Researcher: The site on this bacterial NYN domain-containing protein sets an exposed strand between helices, mixing nonpolar patches with charges of both signs. How does a 70-residue minibinder cover such a surface without stranding polar groups away from water?

Target: MGPGPLPVVQPIQFQKAMVFIDGTNLFHRLDAAKLNLNQNLSQLLTAFLGRRQIVRIYLYTIEEHLNKAKTFHGNHITEGIRVVFGEGIPTKDGNIKEKGVDALLVADLIYHAAVKNYDYALVVSTDTDFVKALRRVEDFGCRTGVLAVCSDVPDRLREACDEPKSCSKHQMLQWAVRRT

Starting binder: MSDRAWRRFFRALRRYYRELRFDFRYEVYIDGKGNLYLEDYREGRRYKLDEDNLELMAEALEAAIRRRRQ

Backbone model:
């Protein structure tokens, strides 16, 4: 027996959305663009999620970025921001390599899809490592978006989600200010 | 005191994620002013993370891990 008809996509105002933010990718994109987003994260997310009900915002980062994480938050809403910290490993060139941070994001993304805690997942990243996870989320019947900040959505991510969105440097000035 | 307390807290938190992530009892929450809390969903409480309570919060995470293994 084959499966029944594909489910009808709900109107967006009835969709529960979870946001999964790849913090290091986002911080890197904003740093490269010389922009401060500060306390406007909630407004940015609402611009791309519309009337969906944001039930949770997760920020995945490393302990060394704690102060940066404290500046990126939603403020007008009860959903707040939950931060998941992975391990940072110093490199010889003075940078910090993430250890296991993407895995924490992927595990949460798939878990919440499987237990039906969301209808729509927004992944904020340009990292193509999330392609396979996005396809698994679709297997659970959930919808997906990717938001690329200060970048185009890479082709592989564009092909792996329902709603690829990019926010150019110019568009980001609606929520961000230039650094001096 | 403060640097060691933060290191202990983050070490306990990483262990908690490895052992108990999907219990979702403890999460780190940032409010609209940038304050950090350890949120305890079982007790319905949030504990602001500062130098006064980091070791106590690390102990709570460690105790949860020990209790799971018993």
């Amino acid at each position: 027996m084959g499966p029944g008809p594909l489910p009808v996509v709900q109107p967006i105002q009835f969709q529960k959305a979870m946001v999964f933010i790849d913090g290091t990718n986002l911080f890197h994109r904003l740093d490269a663009a010389k922009l401060n987003l500060n306390q406007n994260l909630s407004q940015l997310l609402t611009a791309f999620l519309g009337r969906r009900q944001i039930v949770r915002i997760y920020l995945y980062t490393i302990e060394e970025h704690l102060n940066k994480a404290k500046t990126f938050h939603g403020n007008h809403i009860t959903e707040g921001i939950r931060v998941v910290f992975g391990e940072g490993i110093p490199t010889k060139d003075g940078n910090i390599k993430e250890k296991g941070v993407d895995a924490l994001l992927v595990a949460d993304l798939i878990y919440h899809a499987a237990v039906k805690n969301y209808d729509y997942a927004l992944v904020v990243s340009t990292d193509t490592d999330f392609v396979k996870a996005l396809r698994r989320v679709e297997d659970f019947g959930c919808r997906t978006g990717v938001l690329a900040v200060c970048s185009d959505v890479p082709d592989r991510l564009r092909e792996a989600c329902d709603e690829p969105k990019s926010c150019s440097k110019h568009q980001m000035l609606q929520w961000a200010v230039r650094r001096t | 005191m403060s640097d060691r307390a933060w290191r202990r807290f983050f070490r306990a938190l990483r262990r908690y994620y490895r052992e108990l992530r999907f219990d979702f009892r403890y999460e780190v929450y940032i409010d609209g002013k940038g304050n950090l809390y350890l949120e305890d969903y079982r007790e319905g409480r949030r504990y602001k993370l500062d130098e006064d309570n980091l070791e106590l919060m690390a102990e709570a995470l460690e105790a949860a891990i020990r209790r799971r293994r018993q």

Modeller: It lays its first strand along target residues I81 to V83, with its first helix and the following loop alongside. All structures and binding changes here are computed predictions, not experimental observations.

Researcher: What does E27->R/V28->D/Y41->D do to the binder?

Modeller: It scores far below the starting design, our first reference, and yields no reliable pose. Originally, E27 forms a salt bridge with target R56, V28 pairs backbones with target V83, and loop residue Y41 hydrogen-bonds to target R82. Reversing a charge or putting aspartate in the pairing strand could be responsible, but the swaps cannot be separated.

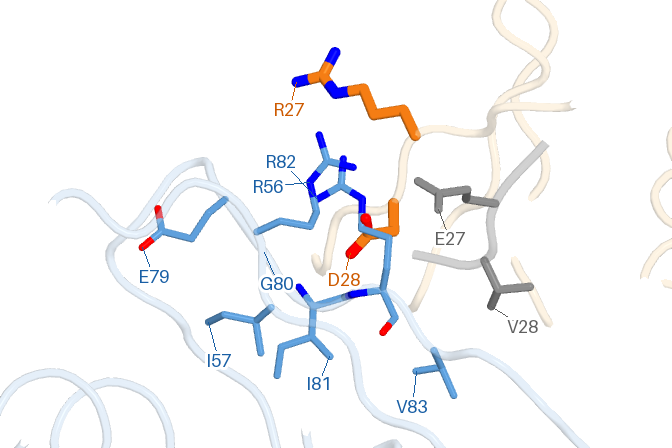
V28->D and E27->R laid onto the earlier pose near target R56, R82 and V83, with old side chains gray, new ones orange and target residues blue. Throughout, dashed lines are the polar contacts of just the one model drawn; only those that persist from model to model count as bonds in the text.

Researcher: And G32->H/L36->N/E39->Q?

Modeller: This is predicted to be severely damaging, again with no trustworthy placement. In the reference, the loop backbone at G32 hydrogen-bonds to target H73, while second-strand residues L36 and E39 meet target L66 and R82. The variant gives up glycine's flexibility, a nonpolar side chain and a charge together, so the cause is unresolved.

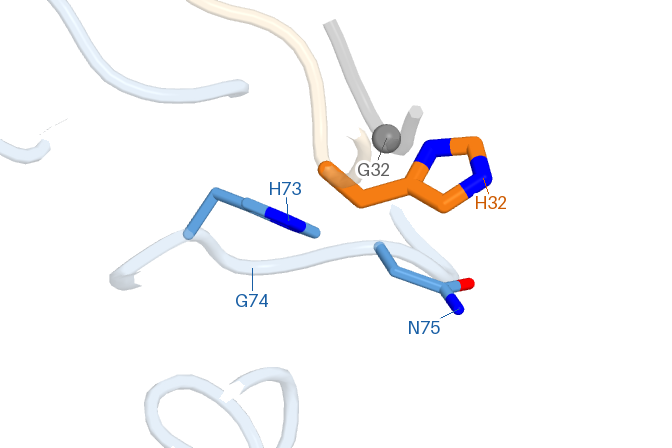
G32->H laid onto the earlier pose beside target H73, G74 and N75.

Researcher: What about Y17->Q in the first helix?

Modeller: It scores above the reference and replaces it. Tyrosine lies against target V84 and L104 and hydrogen-bonds to the V83 backbone. Glutamine keeps V84 but bonds to the backbone of target F85 instead. Binder R14 gains contact with target F85 and G86, and binder F22 with target D108, though binder W6 leaves target L66. The slimmer side chain may let its neighbours settle closer.

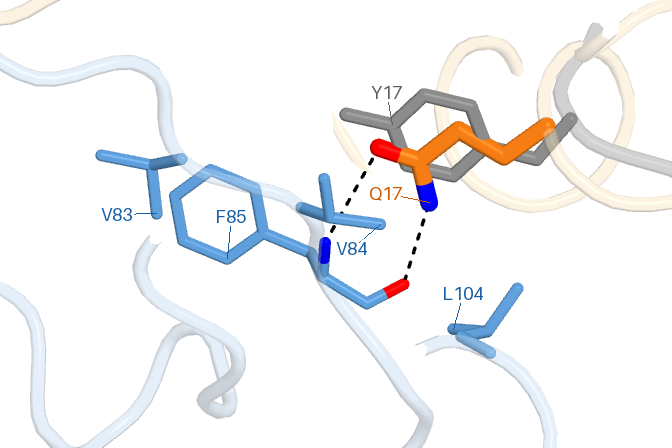
Y17->Q beside target V83, V84, F85 and L104.

Researcher: How does F22->H fare in the loop after that helix?

Modeller: It is predicted to be tolerated, scoring about level, so the reference stands. Phenylalanine rests on target A107, D108 and Y111. Histidine still covers A107 and Y111 and hydrogen-bonds to D108, suggesting that a polar ring can do a similar job.

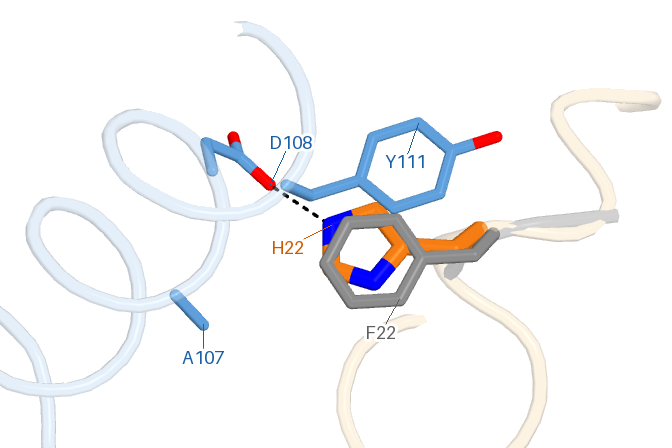
F22->H with target A107, D108 and Y111.

Researcher: And R14->F in the helix?

Modeller: That variant scores below the reference. Phenylalanine preserves arginine's packing against target F85, G86 and E87, but cannot form its salt bridge to target E63. The charge pair therefore seems to add something that packing alone does not.

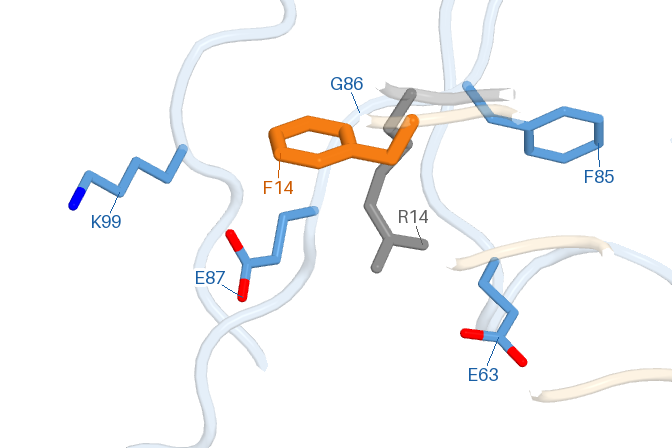
R14->F among target E63, F85, G86 and E87.

Researcher: What happens with F22->V?

Modeller: The prediction is heavy damage. Valine has no lasting hold on target A107, D108 or Y111, and the binder shifts, pulling its L13 and R14 off target F85. A short, branched side chain probably cannot reach the surface that both rings cover.

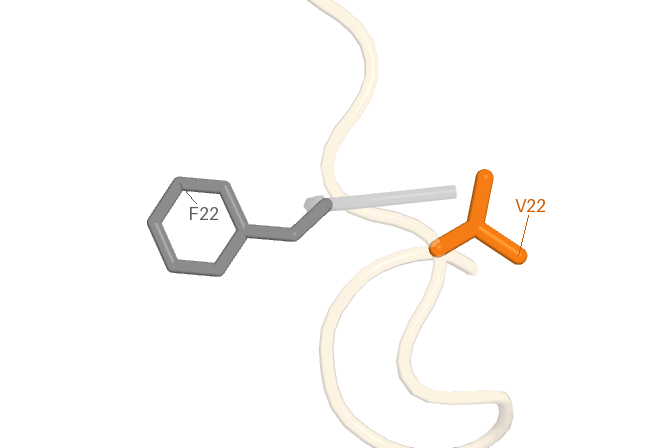
F22->V with the old binder laid onto the new pose, where no target residue is close enough to be drawn.

Researcher: Next door, what about R21->K?

Modeller: It scores far below the reference despite keeping the charge. Arginine forms a salt bridge with target D108, whereas lysine only grazes target L104 and A107. Binder F22 loses D108 too. Arginine's longer reach and broad, hydrogen-bonding tip likely matter here.

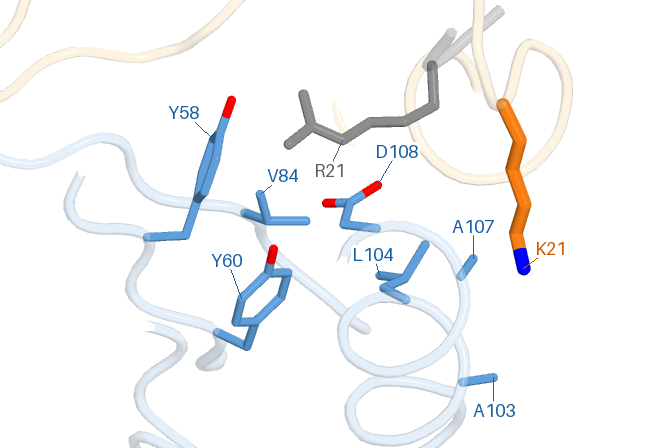
R21->K near target L104, A107 and D108.

Researcher: And F24->L in the same loop?

Modeller: This swap is predicted to be very damaging. Phenylalanine sits against target Y111 and H112, while leucine keeps no stable contact, and binder F22 slips off target A107. Those target rings appear to favor an aromatic partner over a merely nonpolar one.

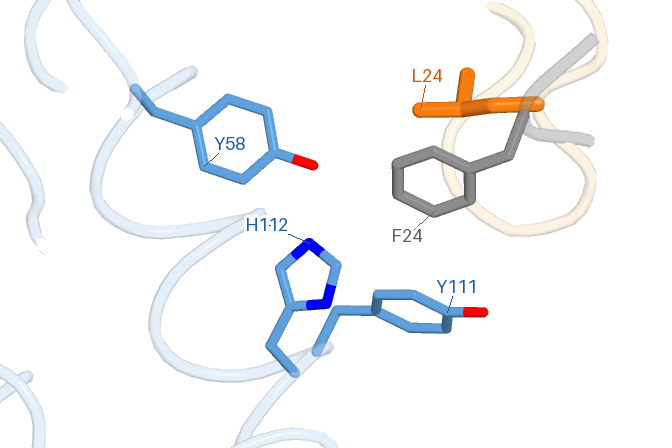
F24->L near target Y58, Y111 and H112.

Researcher: How about F10->L/K33->R/Y41->W?

Modeller: Together they score far below the reference. In the helix, leucine retains target E63 and F85 but loses L66. Loop position 33 gives up a glancing contact with target H73, and tryptophan only brushes target R56 and R82, without tyrosine's hydrogen bond to R82. No single swap can be blamed.

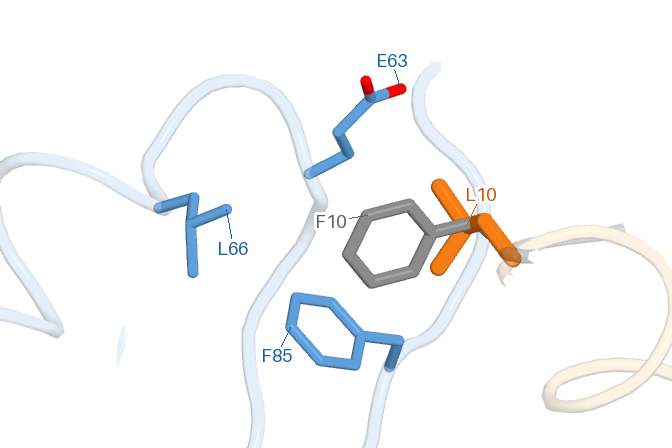
F10->L beside target E63, L66 and F85.

Researcher: What does I30->L do in the first strand?

Modeller: It is predicted to be advantageous and becomes the reference. The backbone pairing with target I81 and the packing on V83 persist, and leucine also reaches target A69 and K70. Moving the branch point outward seems to fill the space between the target's strand and helix better.

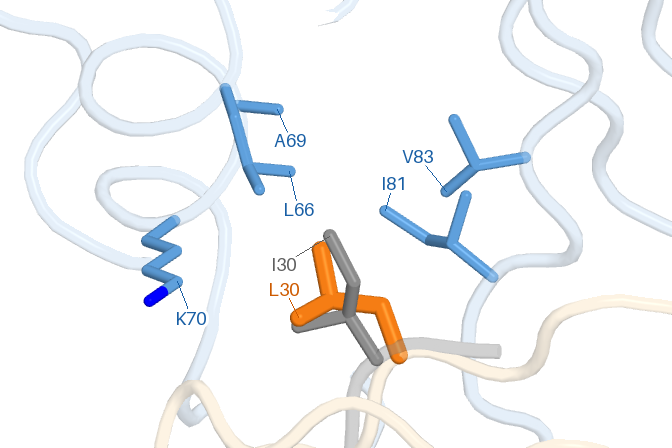
I30->L among target A69, K70, I81 and V83.

Researcher: And F10->M?

Modeller: It scores roughly even with the reference and is not kept. Methionine lies against target E63 and F85 as phenylalanine does, while binder W6 picks up target E63 and L66. A ring appears dispensable at this position.

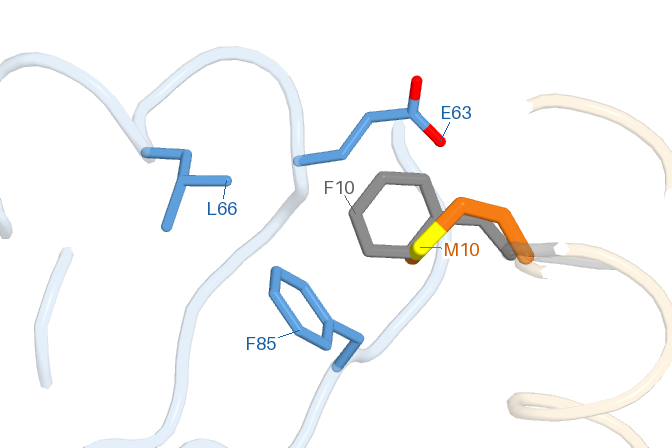
F10->M beside target E63, L66 and F85.

Researcher: What comes of F24->Q/K33->E/Y41->Q?

Modeller: The variant falls far below the reference. Q24 keeps target Y111 but loses H112, E33 merely skims target N75, and Q41 lacks the hydrogen bond to target R82. This fits a preference for a ring at 24, though the other swaps may contribute.

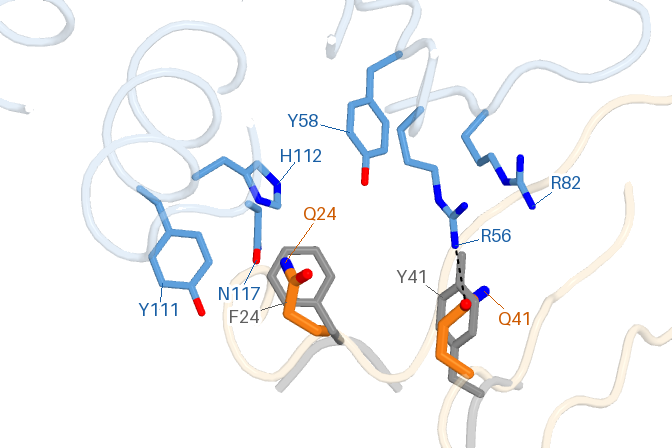
F24->Q and Y41->Q with target R56, R82, Y111 and H112.

Researcher: And L30->D?

Modeller: It is predicted to be strongly damaging. Aspartate gains a salt bridge to target K70 and hydrogen bonds to T78 and the G80 backbone, but abandons target A69 and V83. Binder F22 and L36 lose contacts too. The new bonds probably cannot repay the lost packing and the cost of stripping water from a carboxylate.

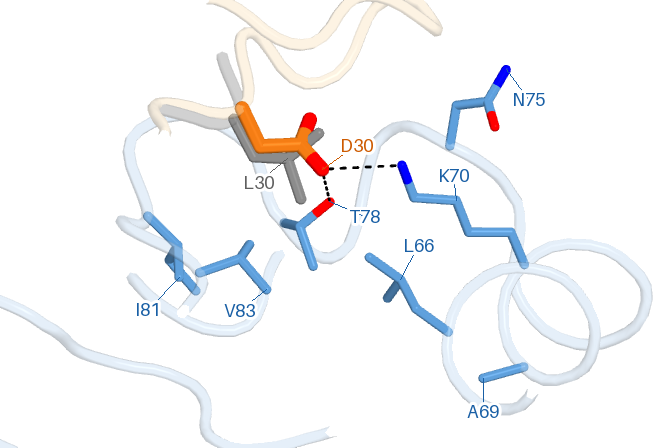
L30->D among target A69, K70, T78 and V83.

Researcher: What about F24->G?

Modeller: It scores below the reference. Removing the side chain forfeits target Y111 and H112, again pointing to the ring's value. The contacts do not explain why the drop is smaller than with leucine.

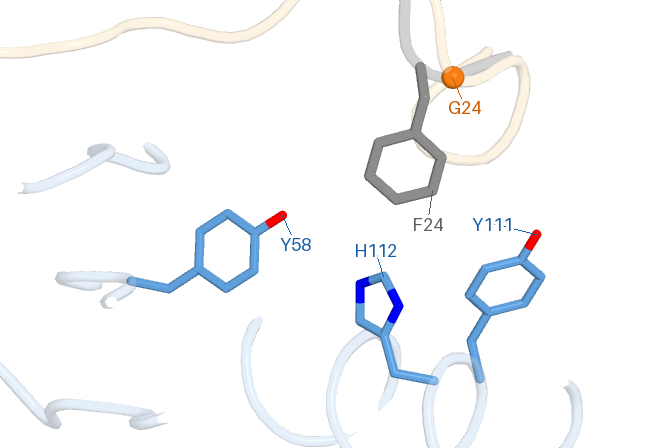
F24->G near target Y58, Y111 and H112.

Researcher: How does L13->V/F22->Y/E51->P fare?

Modeller: It scores above the reference and takes its place. Y22 still packs against target D108 and Y111, adding hydrogen bonds to D108 and to the backbone at A107 and D108. In the helix, V13 has only a faint contact with target F85, and loop position 51 has no persistent target contact before or after. Tyrosine is a plausible source of the gain, but no variant isolates it.

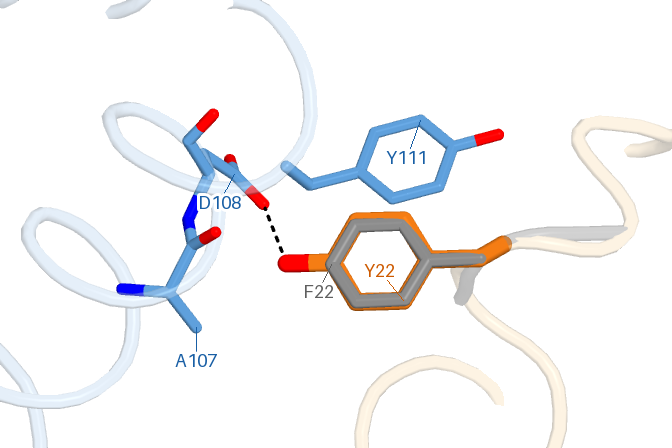
F22->Y with target A107, D108 and Y111.

Researcher: And F10->I/E27->W/Y29->I?

Modeller: The combination is predicted to be damaging. I10 retains target E63 and F85. In the strand, W27 reaches target V84 but loses the hydrogen bond to Y58, and I29 lets go of target E79. Binder R14 also loses its salt bridge to target E63. These losses may outweigh the added packing, though the swaps' separate shares are unknown.

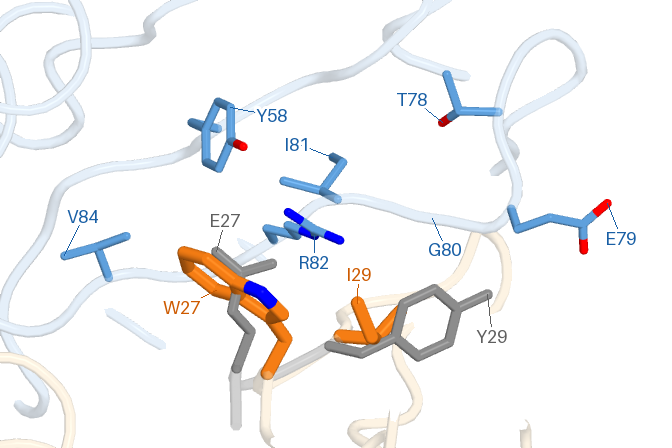
Y29->I and E27->W near target Y58, E79, R82 and V84.

Researcher: Which design comes out best overall?

Modeller: The one carrying L13->V/Y17->Q/F22->Y/I30->L/E51->P. It scores far above the start, and its interface is predicted with confidence.

Final binder: MSDRAWRRFFRAVRRYQRELRYDFRYEVYLDGKGNLYLEDYREGRRYKLDPDNLELMAEALEAAIRRRRQ

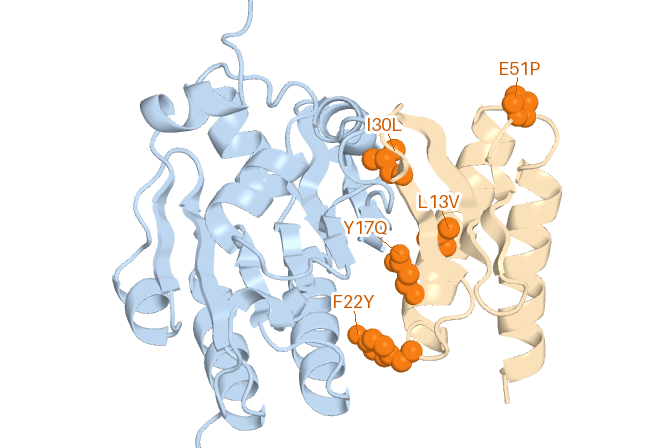
The final complex, with the target pale blue, the binder pale orange and side chains that differ from the start as orange spheres.

Researcher: So what does this target want from a binder?

Modeller: The predictions favor a strand that pairs with target I81 and V83 through binder positions 30 and 28, with leucine at 30 reaching the adjacent helix. In the binder's helix, they favor glutamine at 17 for the target's F85 backbone and arginine at 14 for target E63, while position 10 accepts phenylalanine or methionine. In the loop, they favor arginine at 21 for target D108, a ring at 22, possibly best as tyrosine, and phenylalanine at 24 against target Y111 and H112.

Binder E27, E39 and Y41 supply polar partners for target Y58 and R82 and seem worth keeping, although they change only in combined variants. The predictions argue against lysine at 21, trading the loop's rings for smaller nonaromatic residues, removing the charge at 14, and putting a carboxylate at 30, even when it finds a salt bridge.